The target was a polymerase nucleotidyl transferase domain-containing protein from Cyanophyceae: MTITLTNIKPILTEIKQELQELYGDRLVKLILFGSHARGEANPDSDIDLLAVLKSPVSQVQEISYMSDLRVKMILEHDELVSIIPITEEDFSKRNVAFLRNIRKEGIEL

The starting design was a 77-residue minibinder: SNLEKAKKHAKESPNAEDRKIFGAAYEIMSAKDPSLAQLLDAESFIKYLLKDPTDEERRFLGSFLKEVKAAIYKAFN

Computed backbone of the complex, before any changes:
Amino acid sequence: MTITLTNIKPILTEIKQELQELYGDRLVKLILFGSHARGEANPDSDIDLLAVLKSPVSQVQEISYMSDLRVKMILEHDELVSIIPITEEDFSKRNVAFLRNIRKEGIEL
Amino acid sequence: SNLEKAKKHAKESPNAEDRKIFGAAYEIMSAKDPSLAQLLDAESFIKYLLKDPTDEERRFLGSFLKEVKAAIYKAFN
């Protein structure tokens, strides 16, 4: 069974709202990527998000800061949500396949 | 083992942020009873490291990610 973006849009809206409350103006962009963005998701697919933040960004600190939100998504929605933080500078300038694919295929939320 | 490789990379990765991330993942997965929140953190750390892996890292981190996801499913159920 193929999952459409319409099916997860309410969850994406909730996640964006919670991230906006958590980060305020530091949250520059939130981008959906991976199988959901490519239209290839199934019911077991993770929701993959890139959180573009104003510097500075520590991966350990930011990921830990988002832990409660991720727990909530599993407990309330049975969804495994992956949120990768990255700096505004890295998103705009870093030239690796991962980021090139997101710039090409990602859906800004 | 995935833990031994994570510990090695925590000491030897040329990137300081990557060393911290490998160390954090190692600490979580070597703990006796990691929480769901900690396991979710480990999953995110590994996914971040898969952003730009070497060939060796890709194989190792892929296996490690599967291990962490299995632990998440077990803890949730």
């Amino acid at each position: 069974m193929t999952i459409t973006l319409t099916n997860i849009k309410p969850i994406l809206t909730e996640i964006k709202q919670e991230l906006q409350e958590l980060y305020g103006d530091r949250l520059v962009k939130l981008i959906l990527f991976g199988s959901h963005a490519r239209g290839e998701a199934n019911p077991d697919s993770d929701i993959d998000l890139l959180a573009v933040l104003k510097s500075p960004v520590s991966q350990v600190q930011e990921i830990s800061y988002m832990s409660d939100l991720r727990v909530k998504m599993i407990l309330e929605h049975d969804e495994l949500v992956s949120i990768i933080p990255i700096t505004e500078e890295d998103f705009s300038k870093r030239n690796v396949a991962f980021l090139r694919n997101i710039r090409k295929e990602g859906i800004e939320l | 083992s995935n833990l031994e490789k994570a510990k090695k990379h925590a000491k030897e990765s040329p990137n300081a942020e990557d060393r911290k991330i490998f160390g954090a993942a190692y600490e979580i997965m070597s703990a006796k009873d990691p929480s769901l929140a900690q396991l979710l953190d480990a999953e995110s750390f590994i996914k971040y490291l898969l952003k730009d892996p070497t060939d060796e890292e890709r194989r190792f981190l892929g296996s490690f990610l599967k291990e962490v996801k299995a632990a998440i499913y077990k803890a949730f159920n």

The site spanned a helical face of the target (Q59 to L75), neighbouring strand and loop residues (D46, D48 and L80 to I84), and a patch around V96 and F98. Binder helix 3 supplied most contacts, supported by helices 2 and 4. All structures and binding effects were computed, not measured. Each candidate was compared with its parent sequence, the best design at that point.

## Candidate 1: K47H

K47H, in binder helix 3, greatly weakened predicted affinity. The lysine had formed salt bridges with target D46 and D48 and rested against S82, whereas the variant could not be placed reliably. Histidine, shorter and mostly uncharged, probably could not serve this acidic pair.

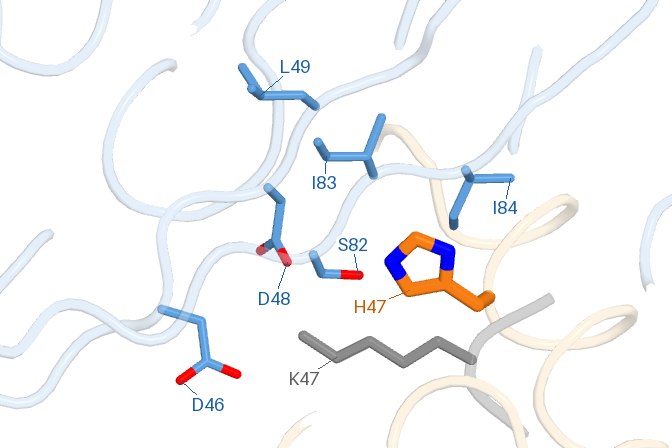
K47H overlaid on the parent's pose, with the old side chain gray, the new one orange, and target residues including D46, D48 and S82 blue. Only one of the repeated predictions is pictured each time, with dashes for its possible hydrogen bonds; the text counts only contacts that most of the models share.

## Candidate 2: E43M

With E43M in helix 3, the binder was predicted to bind far better. The glutamate had paired with target R70 but lay near the like-charged D46. Methionine instead contacted target L80, while binder D41 gained a salt bridge to R70. Trading repulsion for hydrophobic contact plausibly outweighed contacts lost at binder L40 and D41. This candidate became the parent sequence.

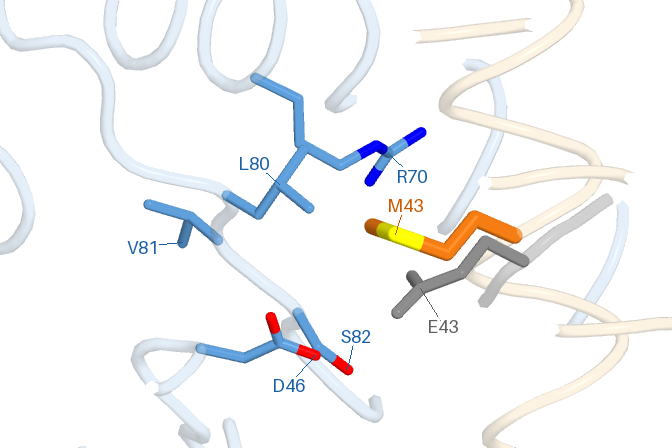
E43M with target D46, R70 and L80.

## Candidate 3: I21V

I21V, in helix 2, yielded a firmer modelled grip and was carried forward. Both side chains lay against target Q59, so the direct contacts did not explain the gain. Elsewhere, binder K51 was no longer near the like-charged target R94, and binder Y48 lost contact with I84.

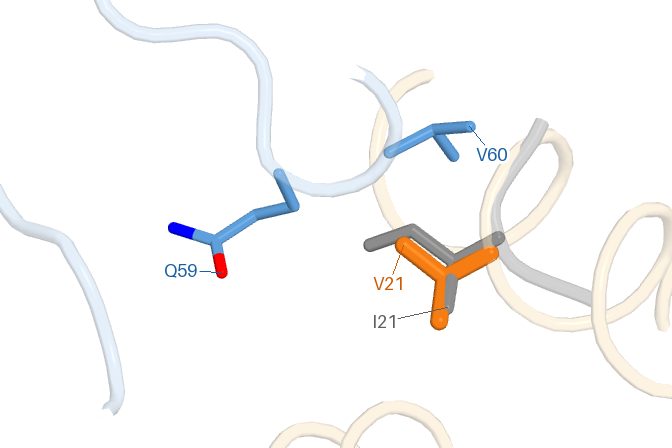
I21V with target Q59 and V60.

## Candidate 4: D41E/K51I

After D41E/K51I in helix 3, the computed interface was about as stable as before, and the parent sequence stood. E41 contacted target I63 and S64 but lacked the aspartate's hydrogen bond to S67 and salt bridge to R70. I51 kept the lysine's contact with target F98 and added I84, while binder S44 lost its hydrogen bond to R70. Added packing may have offset the polar losses.

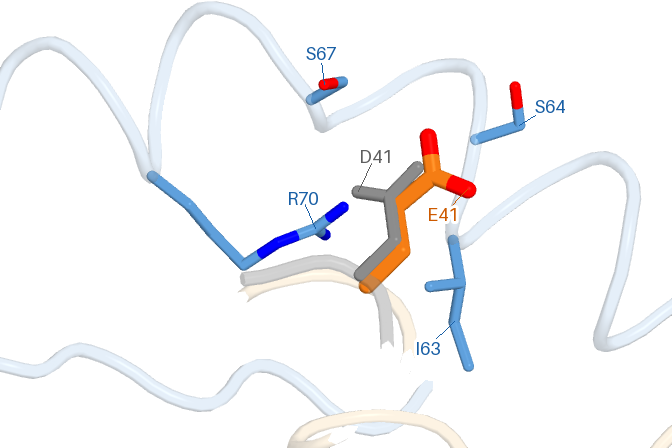
D41E with target I63, S64, S67 and R70.

## Candidate 5: V21F

Introducing V21F sharply lowered predicted binding. The ring reached beyond target Q59 to V60 and I63, but binder A24 and S44 lost their respective contacts with those two residues. Since valine had also outperformed isoleucine, bulk here probably disturbed the fit of neighbouring side chains.

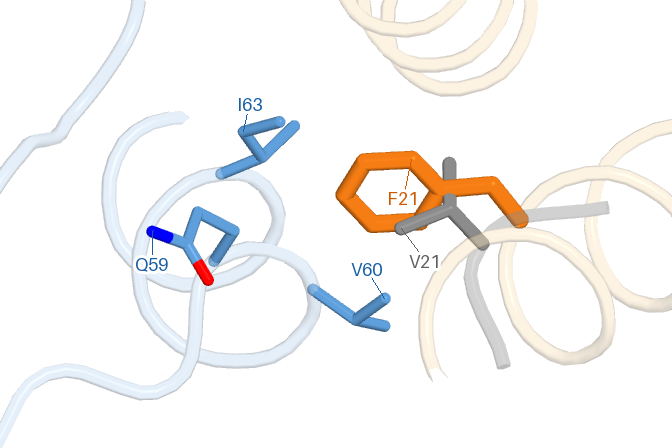
V21F with target Q59, V60 and I63.

## Candidate 6: K51F

Predicted binding stayed about level with K51F, which was not kept. Phenylalanine extended the contact from target F98 to L50 and I84, and binder Y48 regained I84, but binder S44 lost its hydrogen bond to R70. The hydrophobic patch apparently accepted a ring without net benefit.

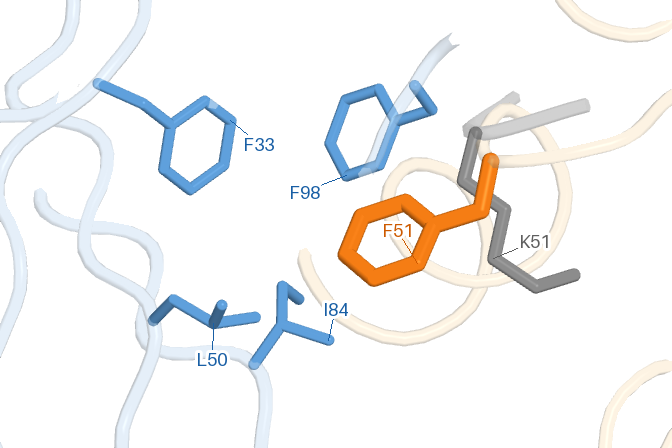
K51F with target F33, L50, I84 and F98.

## Candidate 7: S44D/K51I

S44D/K51I improved predicted affinity, and both swaps entered the parent sequence. Binder S44, in helix 3, had touched target I63 and hydrogen-bonded to R70. D44 retained I63, formed a salt bridge with R70, reached I84, and hydrogen-bonded to S82 and the I83 backbone. I51, like the lysine, contacted target F98. A carboxylate seemed well suited to lie between an arginine and the strand's hydrogen-bond donors, although neither swap was tested alone.

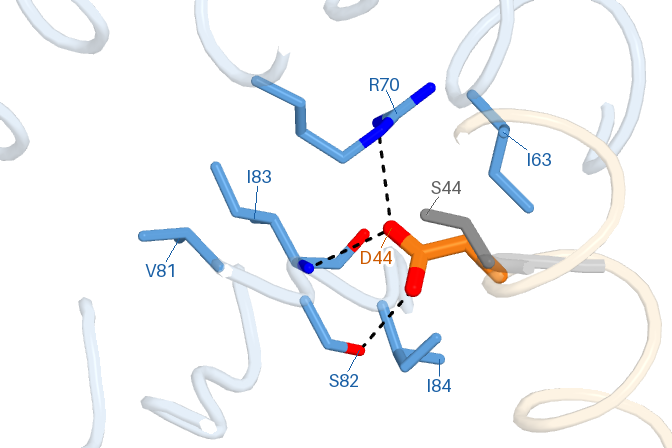
S44D with target I63, R70, S82, I83 and I84.

## Candidate 8: E17T

With E17T in helix 2, the binder was expected to bind about equally well, and the swap was set aside. Threonine still touched target Q59 but lost the glutamate's hydrogen bond to its backbone, suggesting that this bond contributed little.

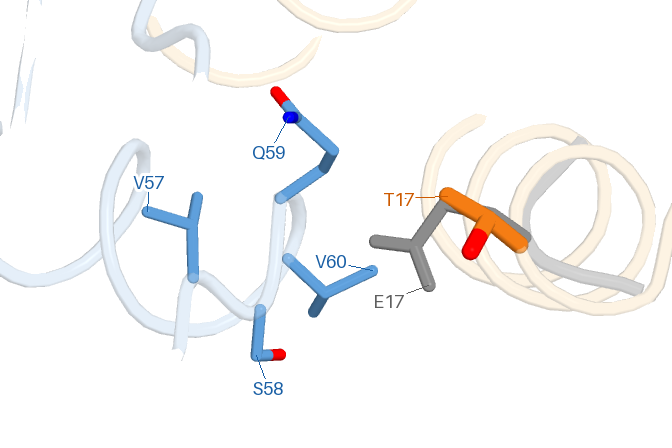
E17T with target V57, S58, Q59 and V60.

## Candidate 9: I72V

I72V, in helix 4, gave a modelled grip about as firm as that of the parent sequence, which was retained. Isoleucine had rested on target L80, whereas the shorter valine only grazed I74 and L80. Close packing here appeared dispensable.

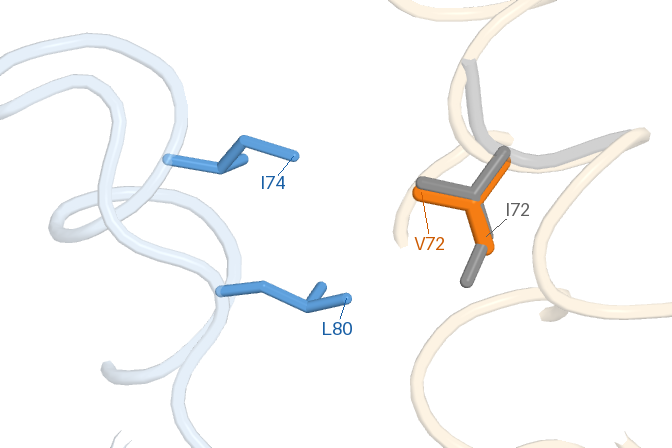
I72V with target I74 and L80.

## Candidate 10: D41F

The interface after D41F was predicted to be less stable. Phenylalanine lay against target I63, S64 and S67, giving up the S67 hydrogen bond and R70 salt bridge. D41E/K51I had lost those bonds without a net penalty, so the cost may also have reflected a bulky, uncharged ring on a partly polar surface.

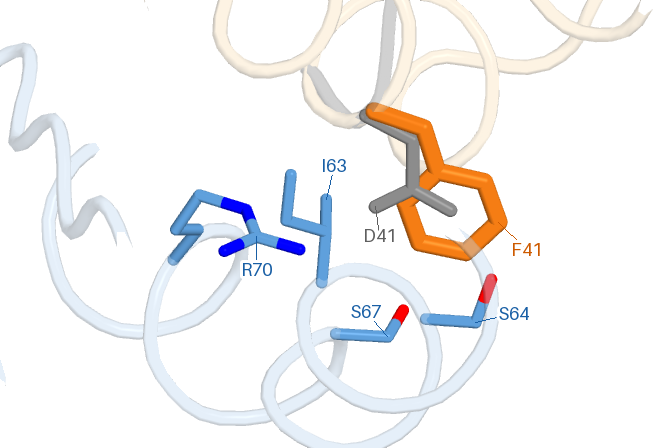
D41F with target I63, S64, S67 and R70.

## Candidate 11: K20W

Introducing K20W in helix 2 left computed binding essentially intact, and the swap was not adopted. Lysine and tryptophan each merely brushed target V60, consistent with a peripheral position.

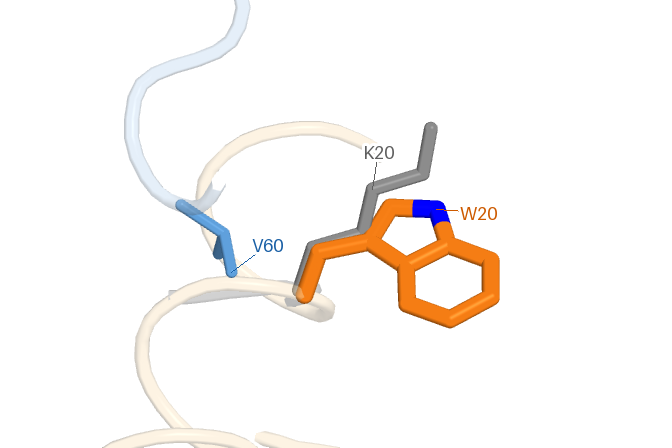
K20W with target V60.

## Candidate 12: D44Y/I51D

Predicted binding fell steeply with D44Y/I51D, and no reliable bound arrangement emerged. Tyrosine probably could not reproduce the aspartate's bonds to target R70, S82 and I83, while D51 would have put a charge beside the hydrophobic target F98. Either swap, or both, could have been responsible.

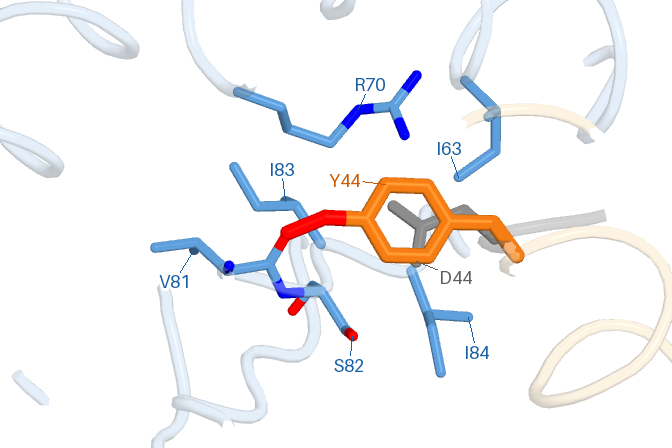
D44Y with target I63, R70, S82, I83 and I84.

## Candidate 13: I51V

I51V left predicted affinity much as it was, so isoleucine stayed. The smaller valine preserved the contact with target F98, again suggesting latitude in side-chain size here.

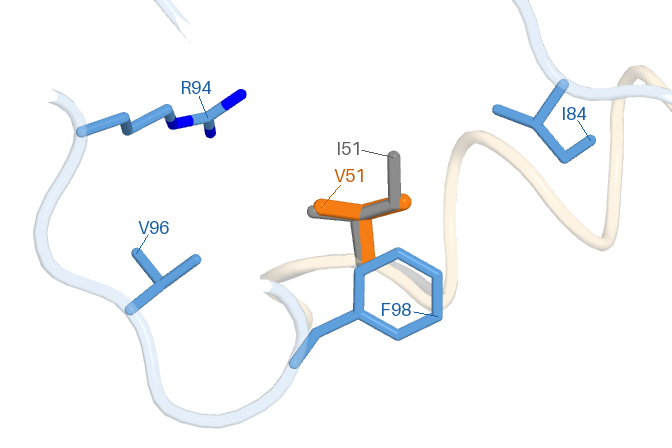
I51V with target I84, R94, V96 and F98.

## Candidate 14: D52S

With D52S, in the loop after helix 3, the binder was modelled to bind about as well, and the parent sequence was unchanged. Aspartate had leaned on target V96, while serine only skimmed R94 and V96. That contact appeared to matter little.

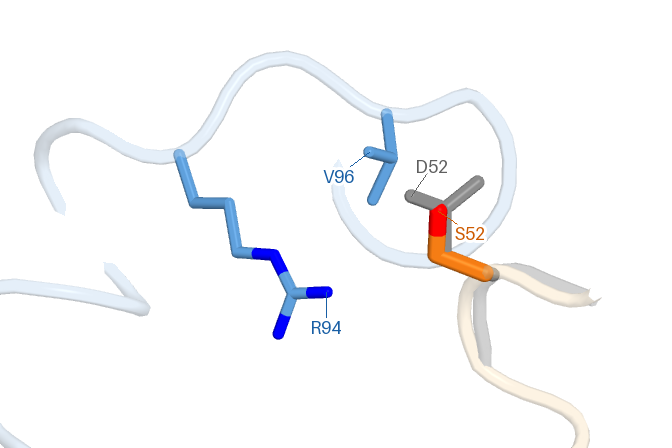
D52S with target R94 and V96.

## Candidate 15: L36A

L36A, in helix 3, yielded a similar predicted grip and was not carried forward. Leucine had contacted target L75, whereas alanine had no consistent partner. Binder L40 gained target I74, perhaps compensating, although binder K69 and I72 both lost L80.

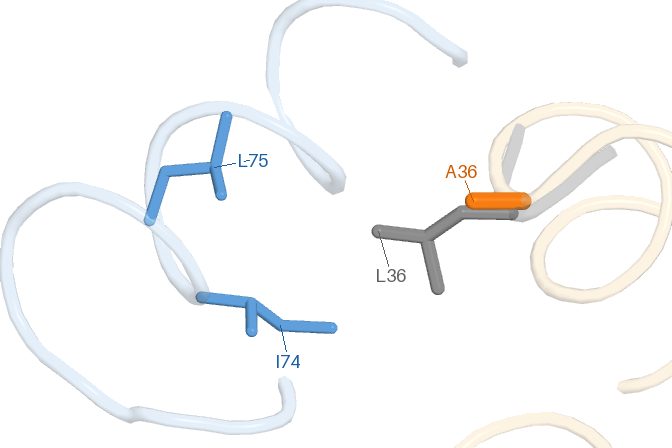
L36A with target I74 and L75.

## Candidate 16: D52M

After D52M, the modelled interface was less stable. Methionine exchanged the contact with target V96 for I86 and R94. Because serine had loosened the V96 contact harmlessly, the longer hydrophobic side chain was the likelier problem.

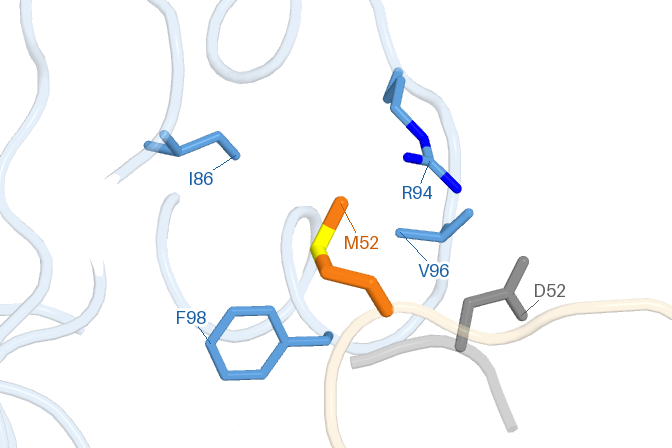
D52M with target I86, R94, V96 and F98.

## Candidate 17: D41Y/Y48I

Introducing D41Y/Y48I in helix 3 greatly lowered predicted binding. Y41 still hydrogen-bonded to target S67 but lost the R70 salt bridge. I48 retained target Q59 and I84 and added I63, yet binder E17 and V21 both lost hold of Q59. Helix 2 may have been displaced, though the two swaps' effects could not be separated.

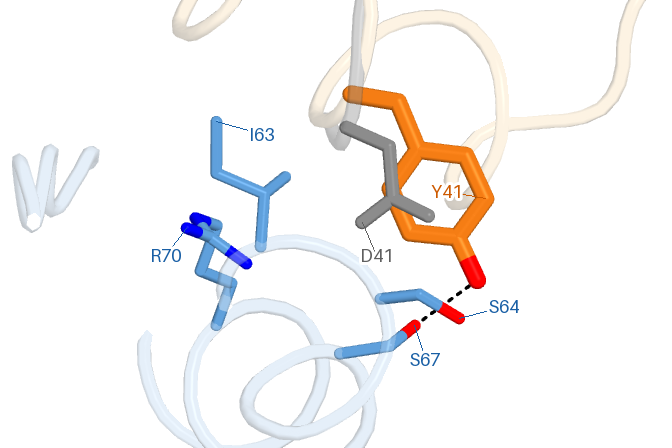
D41Y with target I63, S64, S67 and R70.

## Final design

The best design was candidate 7, which carried I21V/E43M/S44D/K51I and was predicted to bind far better than the start, with a confidently modelled interface: SNLEKAKKHAKESPNAEDRKVFGAAYEIMSAKDPSLAQLLDAMDFIKYLLIDPTDEERRFLGSFLKEVKAAIYKAFN

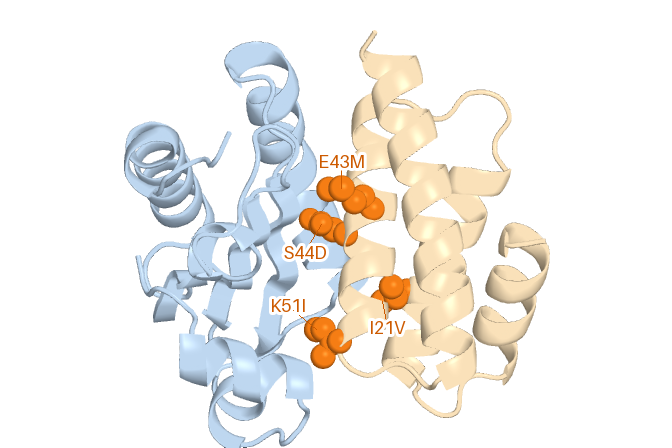
The final complex, with the target pale blue, the binder pale orange, and the I21V/E43M/S44D/K51I side chains as orange spheres.

## What the target wanted

The predictions favored a binder whose helix 3 matched the target's charges: lysine at 47 for target D46 and D48, aspartate at 44 for target R70 and the S82–I83 strand, and an acidic residue at 41, where aspartate engaged target S67 and R70. At binder position 43, they preferred methionine against target L80 to a negative charge near D46.

Around this core, they favored a compact valine at binder position 21 and accepted several hydrophobic sizes at 51, beside target F98. Binder F45, Y48 and F76 supplied further packing but were never varied alone, while positions 17, 20, 36 and 72 tolerated the swaps tried.

The predictions disfavored histidine at binder position 47, aromatic bulk at 21 or 41, methionine at 52, and the D44Y/I51D pair. Matching charge and size appeared to matter more than simply touching more of the target.